The target is aspartate 1-decarboxylase from an Acidobacteriota bacterium.

Target sequence: MRTLLHAVIENATVTHVGGSLALRVDAFVLRAAEILPFERVEVVNLTTGEHVQAWVEPAAEGSGEIRIHGGARMGDAIAILAFVHLHEGQTLEHRARFVKLDAENRVTSAT

Starting minibinder: MKLTREEVEERLEELGEEFREYLEENPNITKDEFREALLEFYKKVKRLMELYGPTEEEEEEIIFNQQDPIMIFRALLKLN

The predicted pose of the binder on its target:
Amino acid sequence: MRTLLHAVIENATVTHVGGSLALRVDAFVLRAAEILPFERVEVVNLTTGEHVQAWVEPAAEGSGEIRIHGGARMGDAIAILAFVHLHEGQTLEHRARFVKLDAENRVTSAT
Amino acid sequence: MKLTREEVEERLEELGEEFREYLEENPNITKDEFREALLEFYKKVKRLMELYGPTEEEEEEIIFNQQDPIMIFRALLKLN
């Protein structure tokens, strides 16, 4: 069993802080990154270097919402990383997906 | 109405089994259908958390313990 990077949202802007323990992310961004509802993610605060774990829930599509319980302030840049657990035979064709956002959290690239 | 920890764990096991059975019965599920099913499962889990009223530490523990089946099915479905 190997843990591999599955998806990265490379540069998201935090729009809300507090409330639910879930990381709430614009549903369009989640689909672009192929990150599922309920999925565990790592959040890296690119502004401070802090790391937190969360699970994801969707925000309204097109809202640009990125809401985190803590570990960041409004306006901080964060990366959101999702991982998958694969058997060694499955790793041969695995590719991670990378999504870039603009300052309004609109998708500018998804590879 | 409040649930005990034992009651919420029992209901979570039942929900997980129902979700697993649904996926086994639908081997050709599309990515969008899988996302919708997973979201409905999550909503039921959230409802159980509301009925139990866990601490933040407990909620994280319980929620993260529900993740393994999703990670396995994700790999099997090969979402694009």

All structures and binding effects here come from computation, not measurement.

The first variant is p.Arg35Phe, in binder helix 2, where arginine lies against the target's Arg31 and Leu36. Predicted binding strength seems lower than for the running best. The ring adds target Leu30, but the binder shifts and its Tyr42 loses a hydrogen bond to target Trp55, so the disturbance may outweigh the local gain.

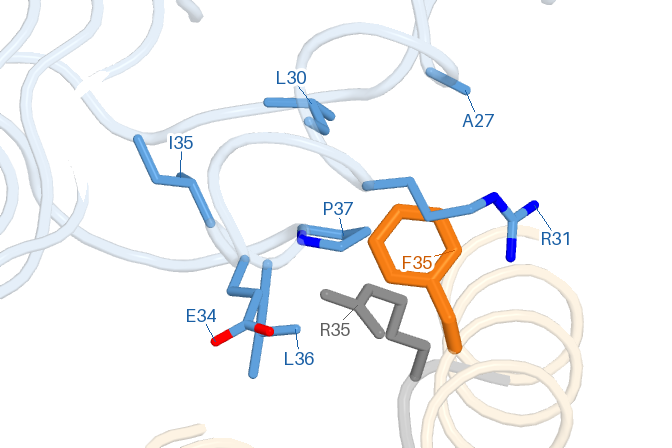
p.Arg35Phe near target Leu30, Arg31 and Leu36, with the old side chain gray, the new one orange and target residues blue. Each close-up shows one of several predicted models, with close polar atoms joined by dashes; the text goes by what most predictions agree on, which may be fewer bonds.

In p.Lys46Ser + p.Glu60Lys + p.Phe64Ala, the original lysine pairs with target Glu57, the glutamate grazes Leu21 and Trp55, and the phenylalanine covers Arg40, Gln53, Ala54 and Trp55. Predicted recognition is far poorer than in the running best. No reliable complex emerges. Losing both a salt bridge and a broad aromatic contact could explain this.

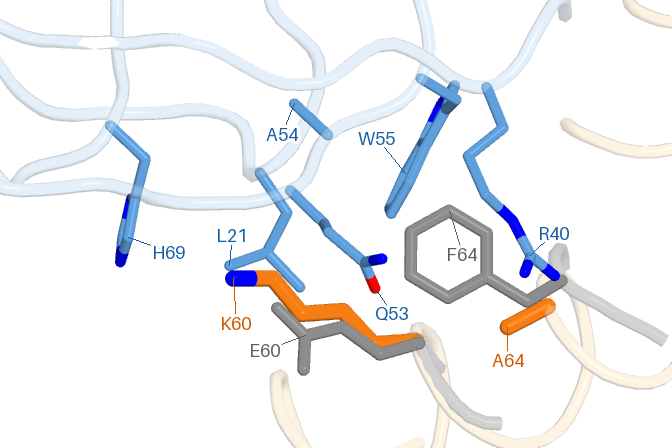
p.Phe64Ala and p.Glu60Lys, laid onto the earlier pose, near target Leu21, Arg40 and Trp55.

Next is p.Arg35Gln + p.Leu38Arg + p.Ile63Leu. The first two original residues touch target Leu36, the arginine also meets Arg31, and the isoleucine rests on Phe38 and Trp55. The interface is expected to become much weaker. Docking is uncertain. A charge against greasy Leu36 is one suspect, though no replacement is isolated.

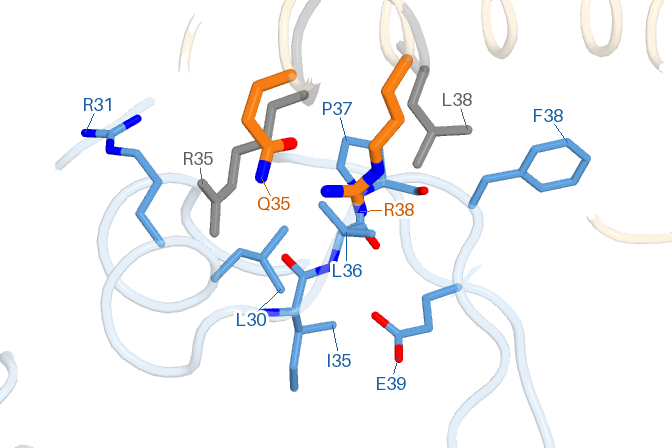
p.Arg35Gln and p.Leu38Arg, laid onto the earlier pose, near target Arg31, Leu36 and Pro37.

The variant p.Ile63Lys + p.Arg74Asn + p.Leu76Ala changes binder helix 3. The isoleucine touches target Phe38 and Trp55, the arginine bonds to His6 and Glu39, and the leucine has no lasting partner. Predicted effect on affinity: strongly detrimental. The binder finds no convincing placement, plausibly because charge enters a nonpolar patch while a salt bridge disappears.

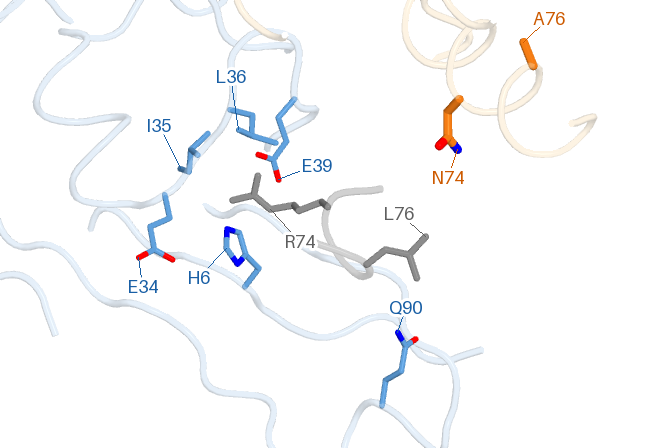
p.Arg74Asn and p.Leu76Ala, laid onto the earlier pose, near target His6, Leu36 and Glu39.

On its own, p.Leu76Phe enlarges that unengaged leucine. It renders the binder neither more nor less potent in the prediction. The ring reaches target Leu36, apparently too peripheral a contact to matter, and leucine stays.

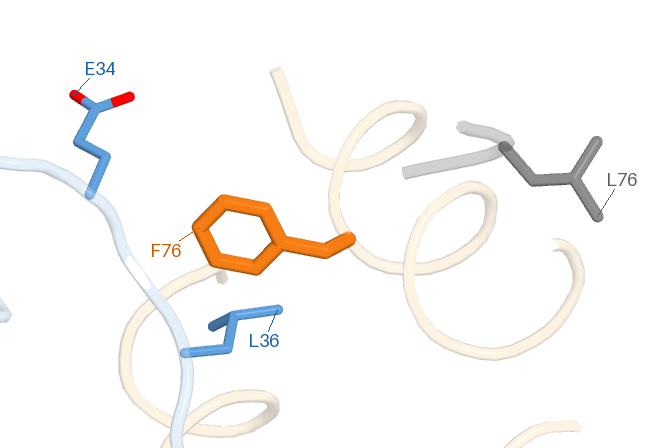
p.Leu76Phe near target Glu34 and Leu36, with the old binder laid onto the new pose.

With p.Phe41Leu, helix 2 gives up a ring that leans on target Phe38. Here predicted affinity falls sharply. No dependable binding mode remains. Leucine may fill the space poorly, either against the target or between the binder's helices.

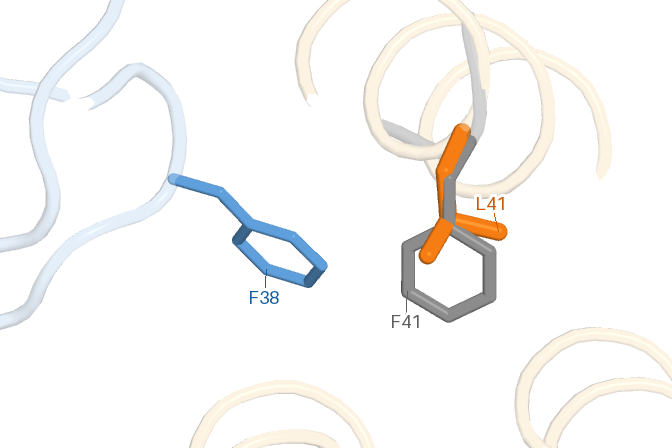
p.Phe41Leu, laid onto the earlier pose, beside target Phe38.

In helix 3, p.Gln67Ser replaces a glutamine that hydrogen-bonds to the backbone of target Phe38 and touches Phe38 and Arg40. Predicted binding strength seems higher, making this the running best. Serine keeps the hydrogen bond, while binder Asp68 now pairs with target Arg40, and binder Glu60 and Met71 settle on Trp55 and Leu36. The shorter side chain probably lets the helix sit closer.

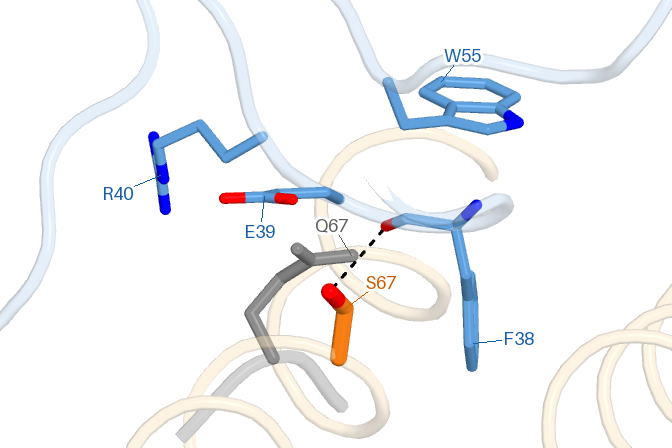
p.Gln67Ser near target Phe38, Glu39, Arg40 and Trp55.

Then p.Glu60Met changes the glutamate now resting on target Trp55. Modelled recognition improves over the running best, and the replacement is kept. Methionine contacts target Leu21, Gln53 and Trp55. A flexible, uncharged chain likely suits this mostly nonpolar surface better than a carboxylate, which is costly to strip of water.

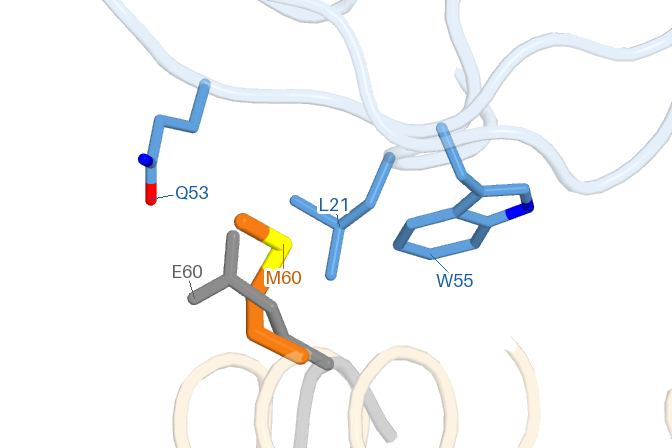
p.Glu60Met near target Leu21, Gln53 and Trp55.

At this stage, the arginine replaced in p.Arg35Trp touches target Leu36 and Pro37, bonds to the Ile35 backbone, and sits close to the like-charged Arg31. The interface is predicted to become much weaker. Tryptophan meets target Leu30, Arg31, Glu34 and Leu36, but the binder shifts, pulling its Phe34 off Leu36 and its Leu39 off Pro37. As with phenylalanine, a ring seems hard to accommodate in these surroundings.

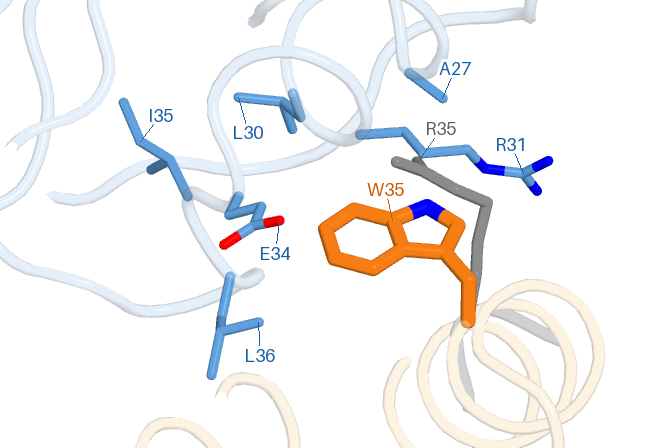
p.Arg35Trp near target Leu30, Arg31, Glu34 and Leu36, with the old binder laid onto the new pose.

In p.Ser67Trp + p.Ile70Lys + p.Ala75Thr, the original serine bonds to the target's Phe38 backbone, the isoleucine touches that residue, and the alanine's backbone bonds to Gln90. Expected effect on affinity: severely detrimental. The complex cannot be placed with confidence. Crowding at position 67 or charge beside target Phe38 could each be responsible.

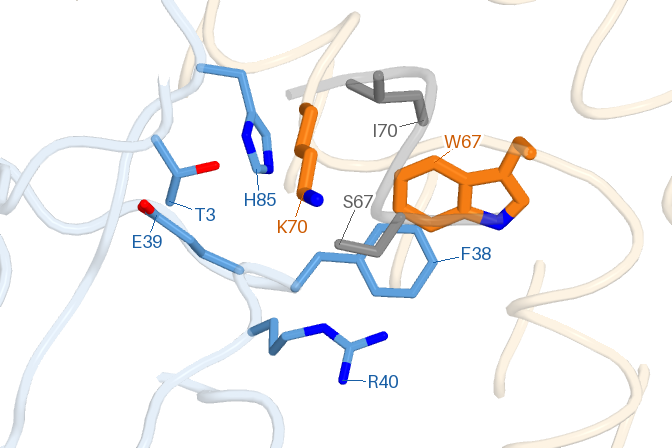
p.Ser67Trp and p.Ile70Lys, laid onto the earlier pose, near target Phe38, Glu39 and Arg40.

The replacement p.Asp68Asn neutralizes the binder's salt-bridge partner for target Arg40. It renders the binder far less potent in the model. Asparagine only brushes Arg40, binder Ser67 loses its backbone hydrogen bond, and binder Met71 leaves target Leu36 and Glu39. Since the shape hardly changes, the charge probably anchors this stretch of helix.

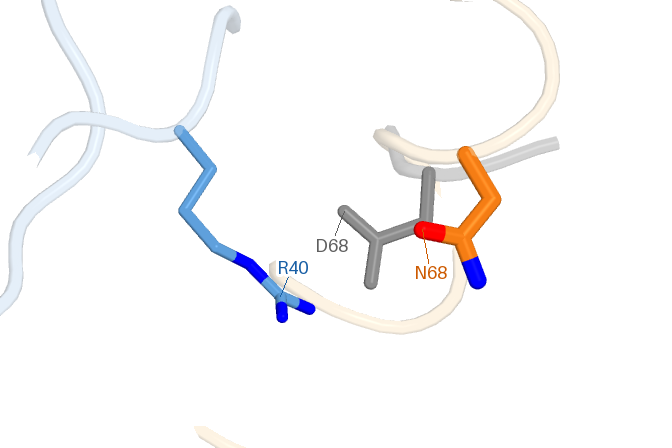
p.Asp68Asn beside target Arg40.

With p.Glu56Asp, helix 3 has a shorter acid where glutamate touches target Leu21 and hydrogen-bonds to His69. Computed affinity drops steeply. The binder's placement becomes uncertain. Aspartate may lack the reach for those contacts, and it is also less favorable in a helix.

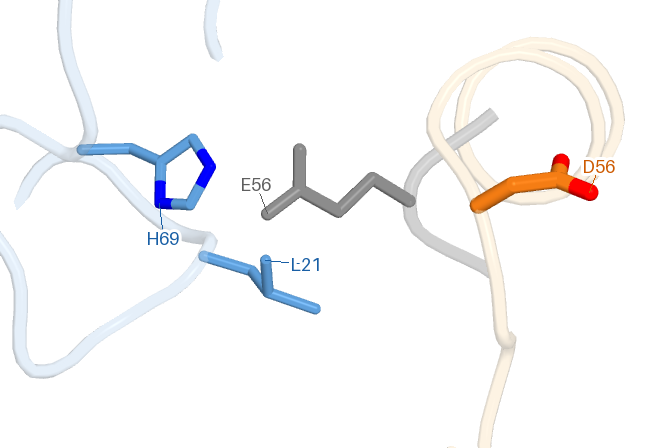
p.Glu56Asp near target Leu21 and His69.

The variant p.Arg35Trp + p.Tyr42Phe + p.Lys44Glu alters helix 2. The arginine lies by target Arg31, Leu36 and Pro37, the tyrosine touches Phe38 and hydrogen-bonds to Trp55 and Glu57, and the lysine makes no regular contact. Predicted binding strength seems higher than for the running best, so all three carry forward.

Tryptophan now spans target Ala27, Leu30, Arg31, Pro37 and Pro58, and binder Asp32 pairs with Arg31. Binder Phe42 touches only target Phe38, while Glu44 stays clear of the target. Because tryptophan alone fares badly, context matters. Dropping the tyrosine's hydrogen bonds may free the helix to seat it, but no single replacement can be credited.

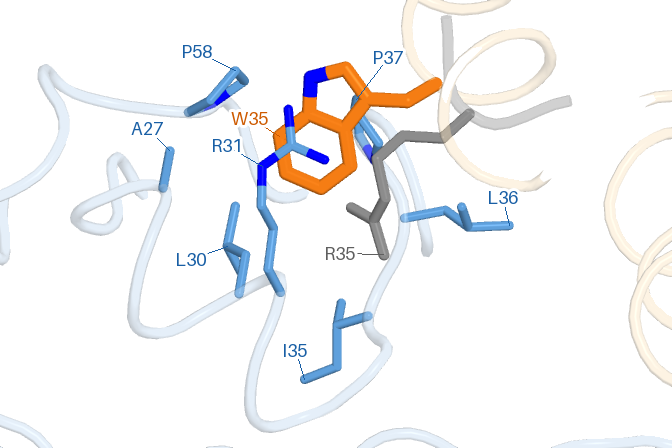
p.Arg35Trp near target Ala27, Leu30, Arg31, Pro37 and Pro58.

In p.Phe42Trp + p.Glu59Tyr + p.Met71Trp, large aromatics replace residues touching target Phe38, Leu21 with Trp55, and Leu36 with Glu39, respectively. Predicted recognition is much poorer than in the running best. No credible docking results, perhaps because the added bulk overfills surfaces that already meet.

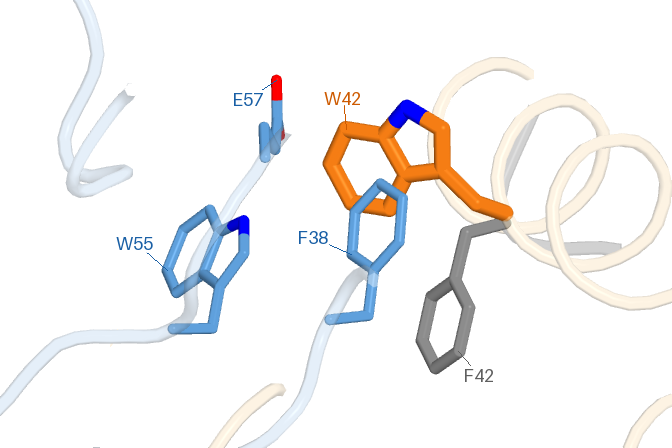
p.Phe42Trp, laid onto the earlier pose, near target Phe38, Trp55 and Glu57.

Next, p.Leu38Ala trims a binder leucine lying on target Leu36 and Pro37. The modelled interface becomes far weaker. Alanine retains only Pro37, and binder Glu59 loses target Leu21. New contacts from binder Trp35 and Glu36 apparently cannot make up for the missing cover on this loop.

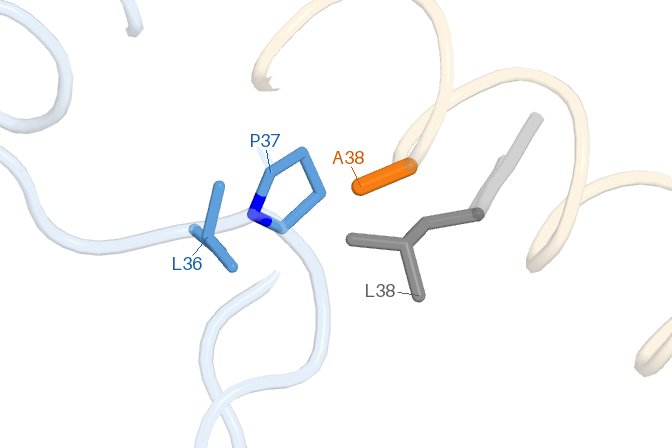
p.Leu38Ala near target Leu36 and Pro37.

The replacement p.Ile72Ala shortens a helix 3 residue with no persistent target partner. Effect on affinity: essentially none expected. Alanine also stays out of the interface, which likely explains the tolerance, and isoleucine is retained.

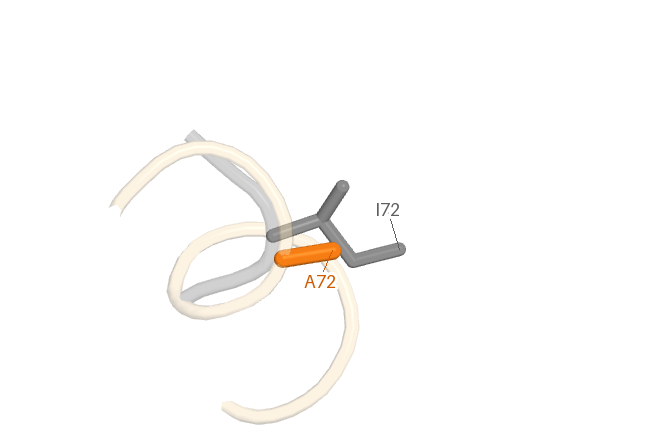
p.Ile72Ala, with no target residue close enough to draw.

With p.Phe42Ile, a branched side chain replaces the binder ring against target Phe38. This renders the binder much less potent by prediction. Isoleucine touches target Pro37 and Phe38, but binder Trp35 loses Ala27 and binder Ser67 loses its backbone hydrogen bond. The site seems to need a flat ring as well as hydrophobicity.

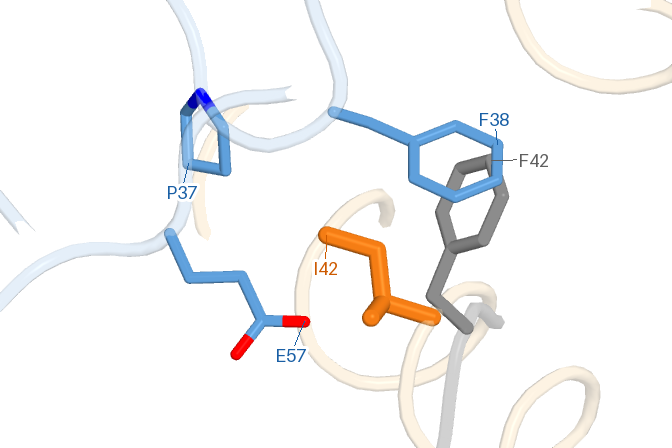
p.Phe42Ile near target Pro37, Phe38 and Glu57.

The overall best carries p.Arg35Trp + p.Tyr42Phe + p.Lys44Glu + p.Glu60Met + p.Gln67Ser. It is predicted to bind far better than the start, with a confidently modelled interface.

Final sequence: MKLTREEVEERLEELGEEFREYLEENPNITKDEFWEALLEFFKEVKRLMELYGPTEEEEMEIIFNQSDPIMIFRALLKLN

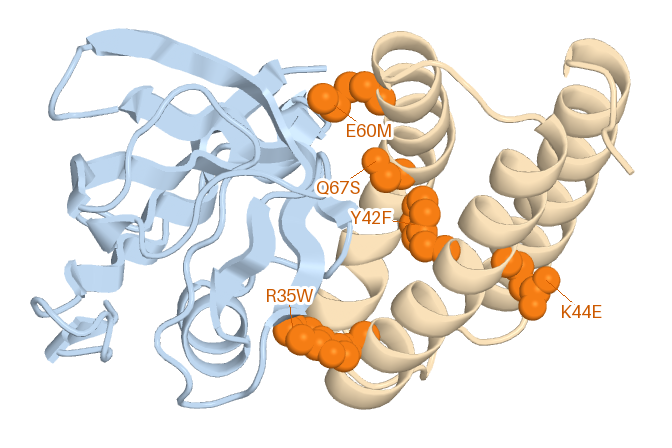
The final complex, with the target pale blue, the binder pale orange and side chains that differ from the start as orange spheres.

The predictions favor nonpolar cover over target Leu36, Pro37, Phe38 and Trp55. On binder helix 2, that means leucines at 38 and 39 and a six-membered ring at 42. Phenylalanine is also preferred at 41, although it no longer touches the target in the final model. Tryptophan at 35 is favored only alongside the replacements at 42 and 44. On helix 3, Met60, Ile63 and Phe64 cover target Trp55, and a small hydrogen-bonding residue at 67 meets the Phe38 backbone.

Around this core, the models favor an acid at binder 68 for target Arg40 and glutamate's full length at 56. The final design also pairs binder Lys31, Asp32, Lys46 and Arg74 with target Glu34, Arg31, Glu57 and Glu39, respectively, though none of these is tested alone. Binder positions 72 and 76 tolerate the single replacements tried, without gain. The predictions argue against shrinking binder Leu38, neutralizing Asp68 or putting a ring at 35 by itself. Less certainly, they discourage charges against the nonpolar patch and several bulky additions at once.